Designing a minibinder against an archaeal reactive intermediate/imine deaminase

A surface that mixes glycine-rich loops with charged side chains poses an awkward problem for a binder. Glycine offers little to grip except backbone, while charged groups need suitable partners to repay the loss of surrounding water. The site on this archaeal reactive intermediate/imine deaminase combined both, with a few exposed hydrophobic residues among them.

Target sequence, possibly one domain of the protein: MFEKRAVDLGGLRLAPYSPCITVGNHIWVAGQIGTDGGDSLKEQTSTALQKIDDLLSEAGSSKSDLVKVTVLLVDMSDFSEFNSIYGSWLEGTVLPARAAYAVKELPGGAKVEIVAEAFLGSGKR

Starting minibinder, 71 residues: GRVVITPKVKNPKNIILALILAYINLYLLRRLEAAQRAAGGEEEAARTRRKIGHVEARIARMLSKFDIRVE

Here is the predicted structure of the unmutated complex.
């Protein structure tokens, strides 16, 4: 009934985690980084958010279904720029609950990591 | 003609690694889709086709970080 299912975009499993897990209507997206999008916070944030979009889509959901987002930043001076990109990305949605805080470092030397949770169908689209 | 590739970013290493992994992923997904269709698994193959679409879009975005010319 509420079977735990792994959701991914295919590919090699290089570490012991699933990119996305669903149980019923609950969706957990593993932390996403965007170092493959470029050097800047803007490029990395946009890339990480796109990865979240893709995983939610594969789970049958969308960013309008987000209920909780956690933002990990290496440098809190980046928070204002992050907010601008994040806010534009979520324009028109009921904004999810959020935590944001600094960490010493992130995988791959990333500037930002974004963790997301969604509830399928909760965003009306 | 020669192919010249110039990065648009200062540190392209993470992008190049991600491209290599994405192309490997794409190859494996295409093989999986073919096997699923050969076995009559049409719903499975359709899901694999969607994943292929996501990977192709990511590759296109990553390639856009390089100027590619033929001289």

All structures and binding effects here were computed, and would need experiments to confirm them. Each candidate was made from the best design so far, called the template, and compared with it.

At the start, the binder's first helix lay against target G10, G11, L14, T35 and D36, and the loop before it hydrogen-bonded to target D39. The second helix formed salt bridges with target D8, D36, D54 and E58.

The first candidate combined N14H, K51L and L63S, and in silico it looked like a wash. Binder H14 packed on target G108 instead of T35. Binder L51 kept the lysine's packing on target L9 and G10 but gave up its salt bridge with D8, and position 63 had no steady contact before or after. Gains and losses may have cancelled, and none of the substitutions was kept.

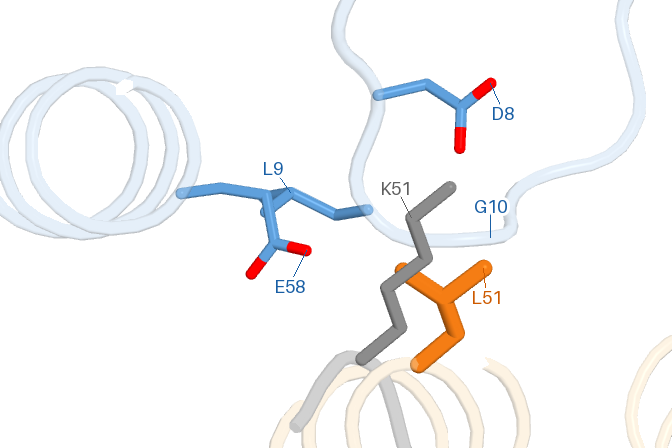
K51L beside target D8, L9, G10 and E58, with the old side chain in gray, the new one in orange and target residues in blue. Dashes in these pictures mark polar contacts in a single prediction; only those that persist from model to model count as bonds in the text.

The M62S variant was predicted to perform better than the template, and replaced it. The methionine, on the second helix, had only grazed target D36, and serine made no steady contact. Elsewhere, binder V9 gained packing on target E43 and binder I15 moved from target D36 to G37, while the backbone hydrogen bonds to target D39 were lost. Removing a bulky side chain may have let the binder settle differently.

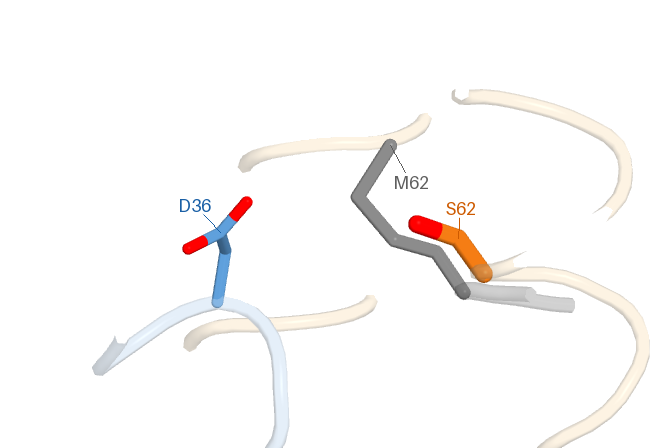
M62S with target D36.

The G41E substitution spared predicted affinity without improving it. This binder loop position made no steady target contact as either glycine or glutamate, so the added charge presumably faced solvent. Binder V9 lost its packing on target E43, and the template was unchanged.

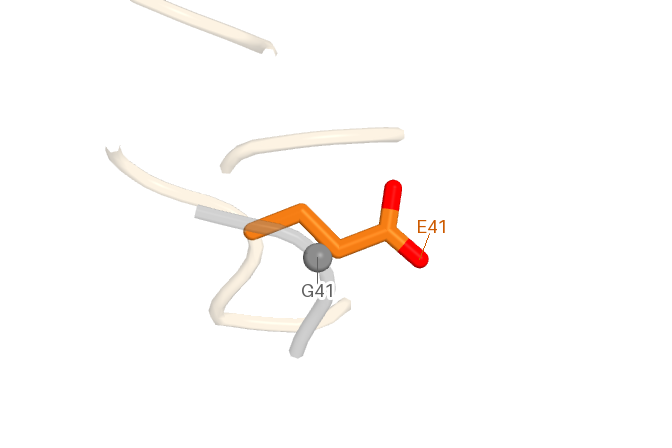
G41E, with no target residue close enough to be drawn.

For K51E, the prediction was strongly unfavorable. The binder's lysine had paired with target D8 and packed on G10, whereas the glutamate variant could not be placed on the target with confidence. Since leucine had been tolerated here in a combined candidate, repulsion from D8 was a likelier cause than loss of the salt bridge alone.

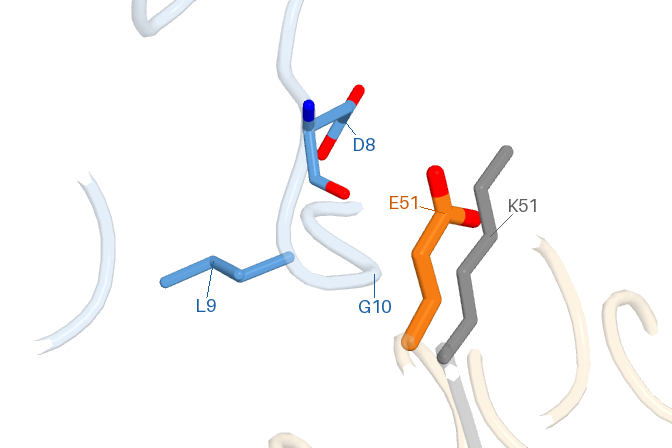
K51E with target D8, L9 and G10.

Set against the template, a candidate carrying N14D, V55L and R58E was expected to bind far more weakly. Binder N14 had packed on target T35, binder V55 on target G10, and binder R58 had formed a salt bridge with target D36. No reliable complex emerged. Two new carboxylates near an acidic surface were plausible culprits, although this candidate could not separate the three substitutions.

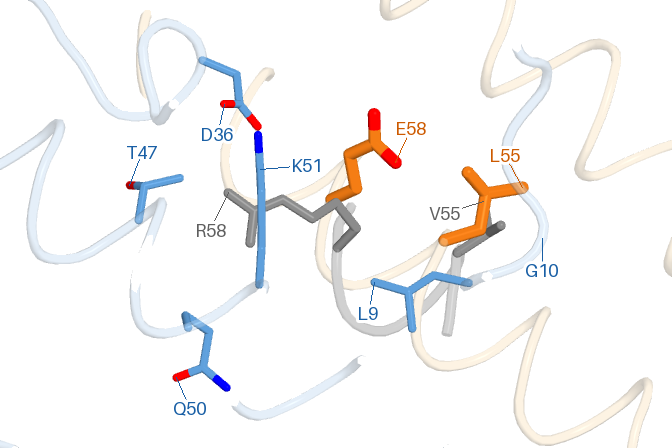
R58E and V55L with target L9, G10, D36, T47, Q50 and K51.

The pair N25S and H54Y was computed to be affinity-enhancing and entered the template. On the first helix, N25 had hydrogen-bonded to the backbone of target G10 and packed on L12; serine bonded to the L12 backbone instead. On the second, tyrosine kept the histidine's packing on target L9 and hydrogen bond to E58, and added packing on target D54 and E58. The binder's backbone bonds to target D39 also returned. A larger ring with a polar tip seemed suited to this mixed patch, but the credit belonged to the pair.

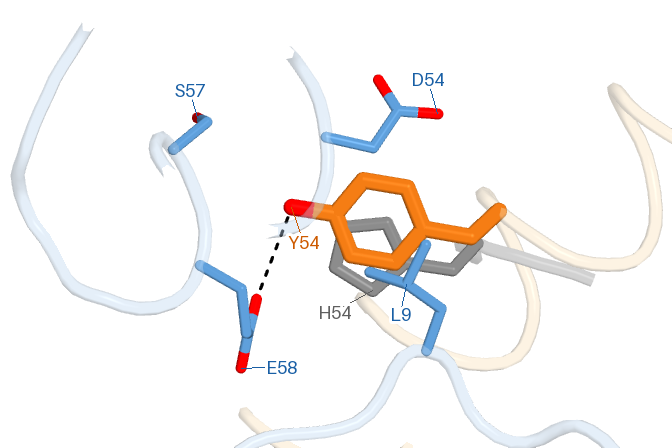
H54Y with target L9, D54, S57 and E58.

Checked in silico, K65N looked like an upgrade, and it was carried forward. Late in the second helix, the lysine had formed a salt bridge with target E43 and a hydrogen bond to the G37 backbone. Asparagine bonded to the backbone of target D36 instead. Binder V9 gained packing on target G38 and D39, and binder L21 on target L12, while binder N11 and N14 each lost a contact. The shorter side chain may have allowed a closer fit worth more than the salt bridge.

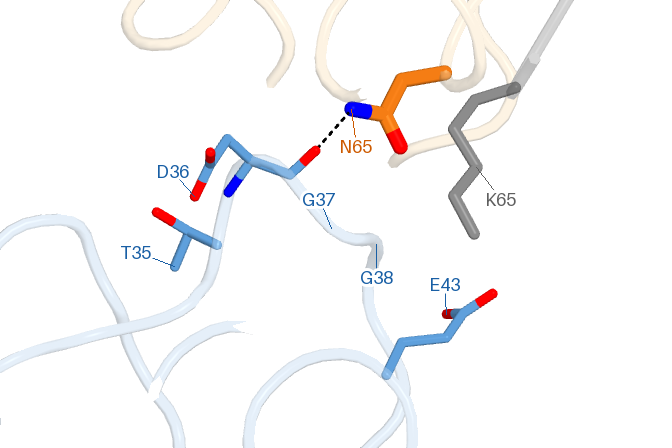
K65N with target T35, D36, G37, G38 and E43.

With Y54W and S62N together, the modelled binder performed far worse than the template, and its pose shifted. Tryptophan left the tyrosine's patch of target L9, D54 and E58 for target D36, T47, Q50 and K51. Binder N62 made no steady contact where serine had brushed target D36, and binder V9 and K10 lost their hold on the target's loop. The bulkier ring may not have fitted the original site, though its effect was not isolated.

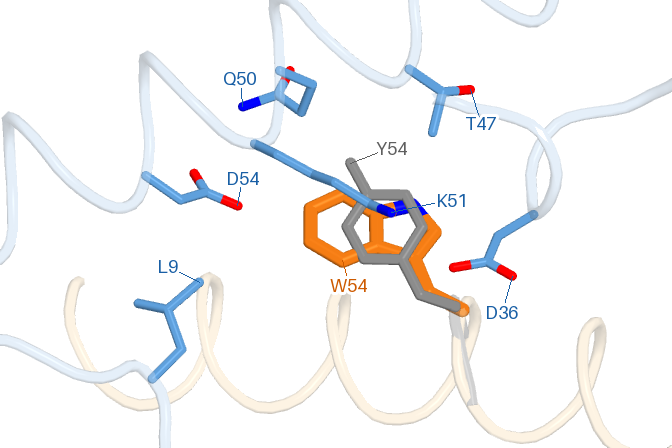
Y54W with target L9, D36, T47, Q50, K51 and D54, with the old binder laid onto the new pose.

On its own, R58E severely compromised predicted affinity. In this template the binder's arginine had only marginal contact with target D36, yet the glutamate variant had no dependable pose. A lightly engaged position could evidently still be sensitive to charge, probably because target D36 and D54 lay nearby.

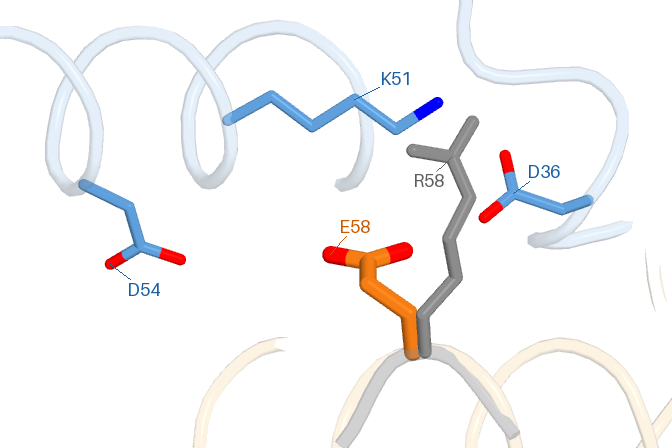
R58E with target D36, K51 and D54, with the variant laid onto the earlier design's pose.

For R50Y combined with R58E, the prediction was strongly unfavorable. Tyrosine removed the charge that binder R50 had paired with target E58, glutamate again replaced the arginine near target D36, and no confident complex was found. Because R58E alone had done as much, the cost of R50Y remained unknown.

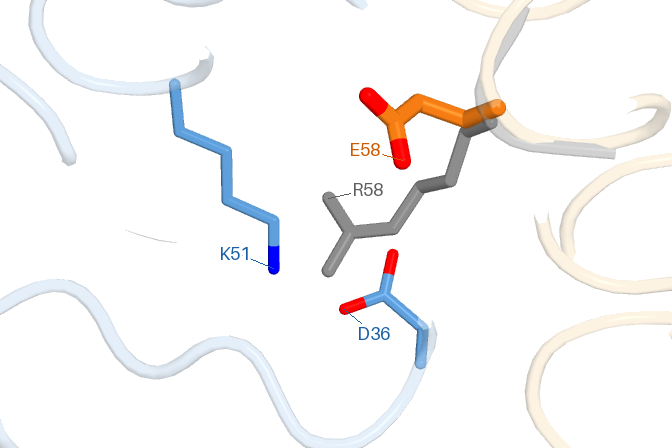
R58E with target D36 and K51, with the variant laid onto the earlier design's pose.

The V55I variant and the template were expected to bind about equally. Both side chains packed from the second helix onto target G10, so the extra carbon reached no new partner. Binder R61 traded its salt bridge with target D36 and packing on T47 for a hydrogen bond to the G37 backbone. Valine stayed.

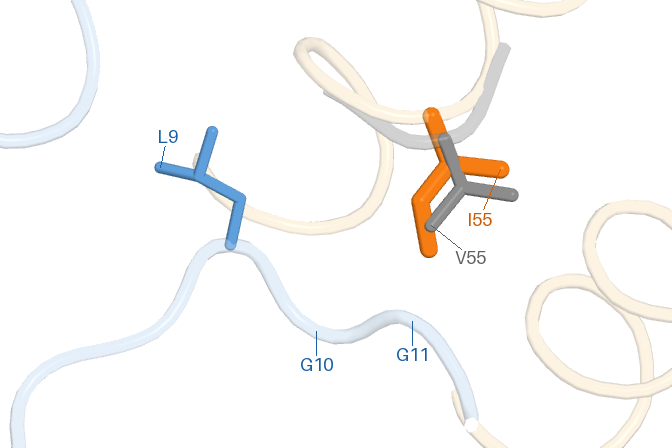
V55I with target L9, G10 and G11.

N14W was computed to be affinity-neutral and was not adopted. The asparagine, early in the first helix, had made only glancing contact with target G108, and tryptophan found no steady partner. In this template its large ring apparently went unused.

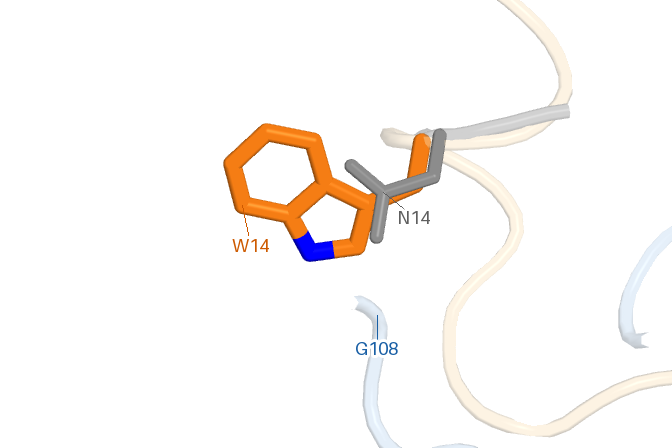
N14W with target G108.

In silico, Y54K looked like a major downgrade. Binder Y54 had packed on target L9, D54 and E58 and hydrogen-bonded to E58, while the lysine variant could not be positioned reliably. A positive charge might have seemed apt beside two carboxylates, but the result suggested that the ring's shape and packing mattered more.

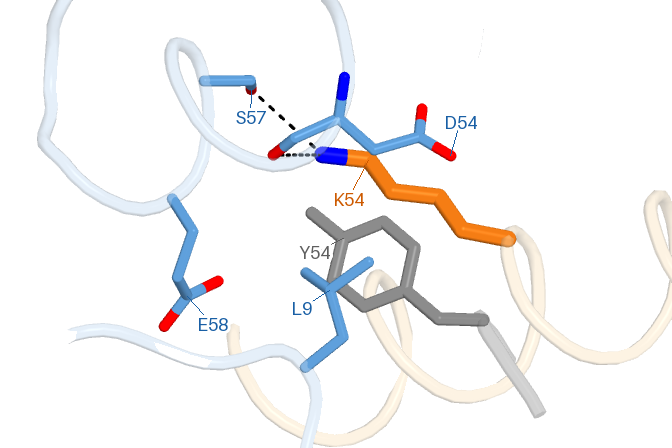
Y54K with target L9, D54, S57 and E58.

The L21E variant was predicted to perform on par with the template, which was retained. Glutamate preserved the leucine's packing on target L12 and L14, added packing on G11 and hydrogen-bonded to the L12 backbone, while binder S25 lost its packing on target G11. The new bond may only have offset the cost of placing a charge against leucines.

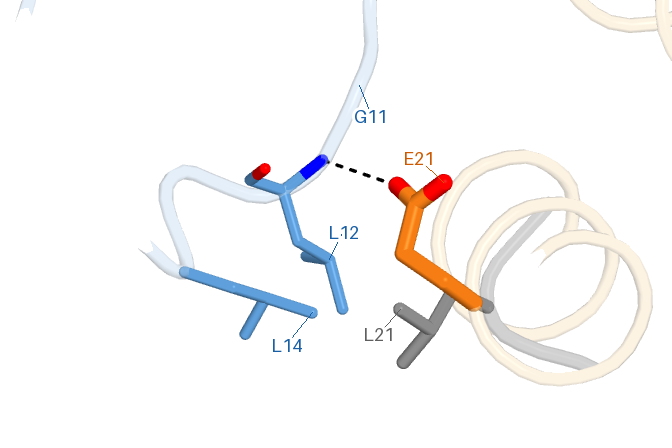
L21E with target G11, L12 and L14.

The S25E substitution sharply reduced predicted affinity. Like the template's serine, glutamate packed on target G11 and hydrogen-bonded to its backbone, and it also reached G10. However, binder L21, I24 and K51 lost packing on target L14, L12 and L9, respectively. The longer, charged side chain probably held the binder away from this loop.

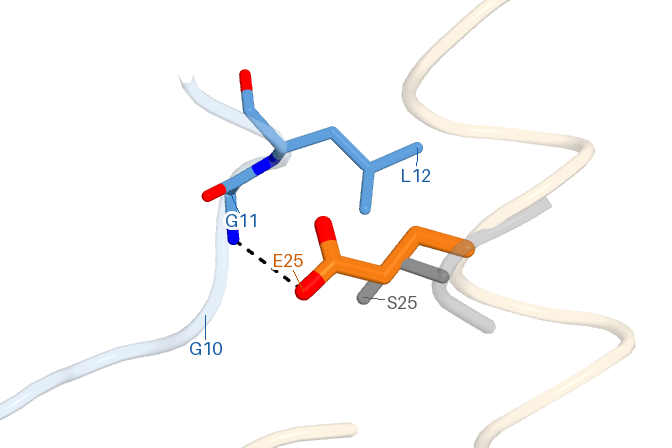
S25E with target G10, G11 and L12.

For R61Y, the computed effect was strongly unfavorable. Binder R61 had packed on target D36, G37 and T47 and formed a salt bridge with D36, despite lying near the like charge of target K51. With tyrosine, no trustworthy pose remained. A rigid, neutral ring presumably could not replace the arginine's reach and charge.

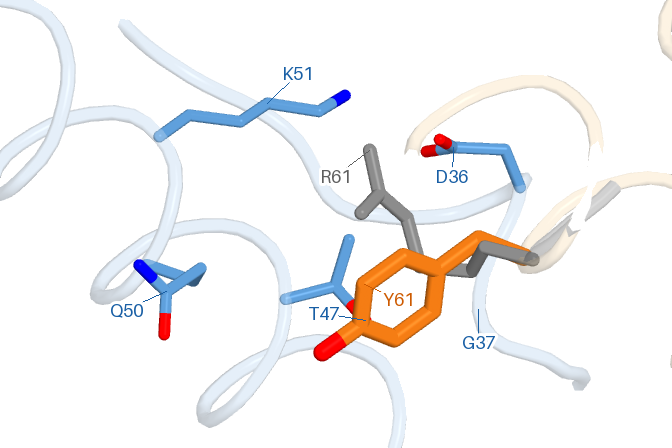
R61Y with target D36, G37, T47, Q50 and K51, with the variant laid onto the earlier design's pose.

Compared with the template, the L21F variant was expected to bind about the same. Phenylalanine packed on target L12 and L14 just as leucine had, while binder S25 made small adjustments along the same loop. More hydrophobic bulk brought no evident benefit, so leucine stayed.

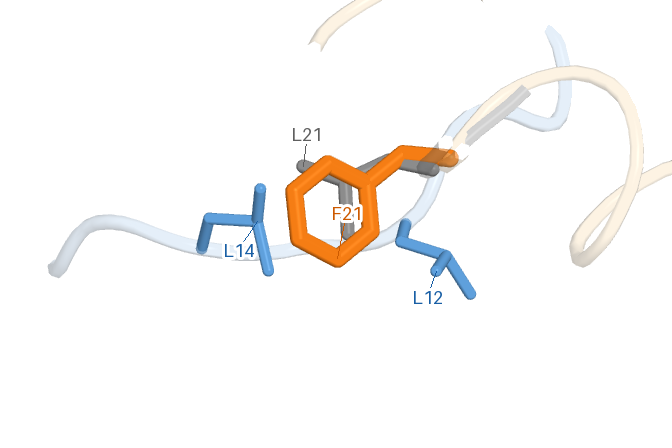
L21F with target L12 and L14.

V9N was computed to be affinity-reducing and was set aside. In the binder's leading loop, valine had packed on target G38 and D39. Asparagine kept the D39 contact and added a hydrogen bond to it, but lost G38, and binder L21 slipped off target L12. An exposed hydrogen bond, competing with water, seemed a poor exchange for that packing.

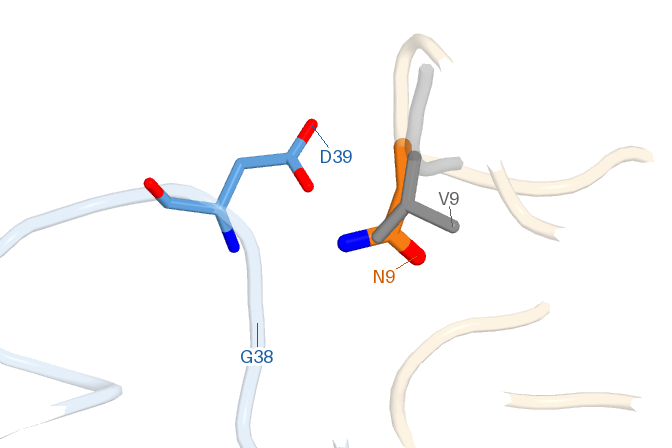
V9N with target G38 and D39.

Checked in silico, N14W, A18G and L21N together looked like an upgrade, and became the template. Where binder N14 had only skimmed target G108, tryptophan now packed on I33, P107 and G108 and hydrogen-bonded to T35. Binder N21 kept the leucine's packing on target L12 and L14 and added a bond to the L12 backbone. Binder N11 gained a bond to the backbone of target G108. Position 18 made no steady contact before or after, but losing its methyl group one helical turn from W14 may have made room for the ring. N14W alone had been neutral, so the gain depended on one or both of the accompanying substitutions.

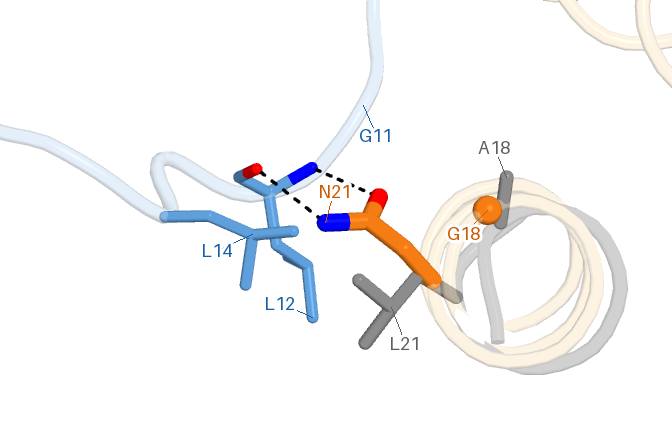
L21N and A18G with target G11, L12 and L14.

That candidate was the best overall, carrying N14W, A18G, L21N, N25S, H54Y, M62S and K65N. It was predicted to be far better than the starting design, with a confidently modelled interface.

Final sequence: GRVVITPKVKNPKWIILGLINAYISLYLLRRLEAAQRAAGGEEEAARTRRKIGYVEARIARSLSNFDIRVE

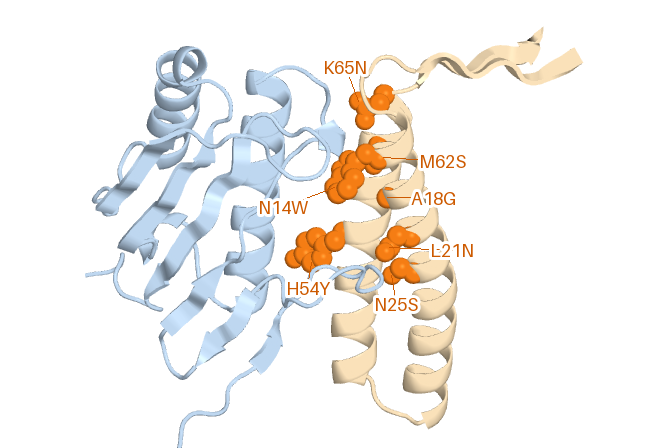
The whole final complex, with the target in pale blue, the binder in pale orange and side chains that differ from the start as orange spheres.

Taken together, the predictions favored a second helix that met the target's acidic residues with arginine at binder position 61 and no negative charge at 51 or 58. Binder R50 and K51 supplied further salt bridges, though neither was shown to be essential. Tyrosine suited position 54, spanning target L9, D54 and E58, and valine or isoleucine suited 55. Short polar side chains were preferred at 62 and 65.

Along the target's glycine-rich loops, the predictions favored close packing and backbone hydrogen bonds: valine at binder position 9, serine at 25, and tryptophan at 14 when accompanied by G18 and N21. Position 21 otherwise tolerated varied chemistry. The substitutions to avoid were glutamate at binder 25, 51 or 58, lysine at 54, tyrosine at 61, asparagine at 9, and tryptophan at 54, at least alongside N62.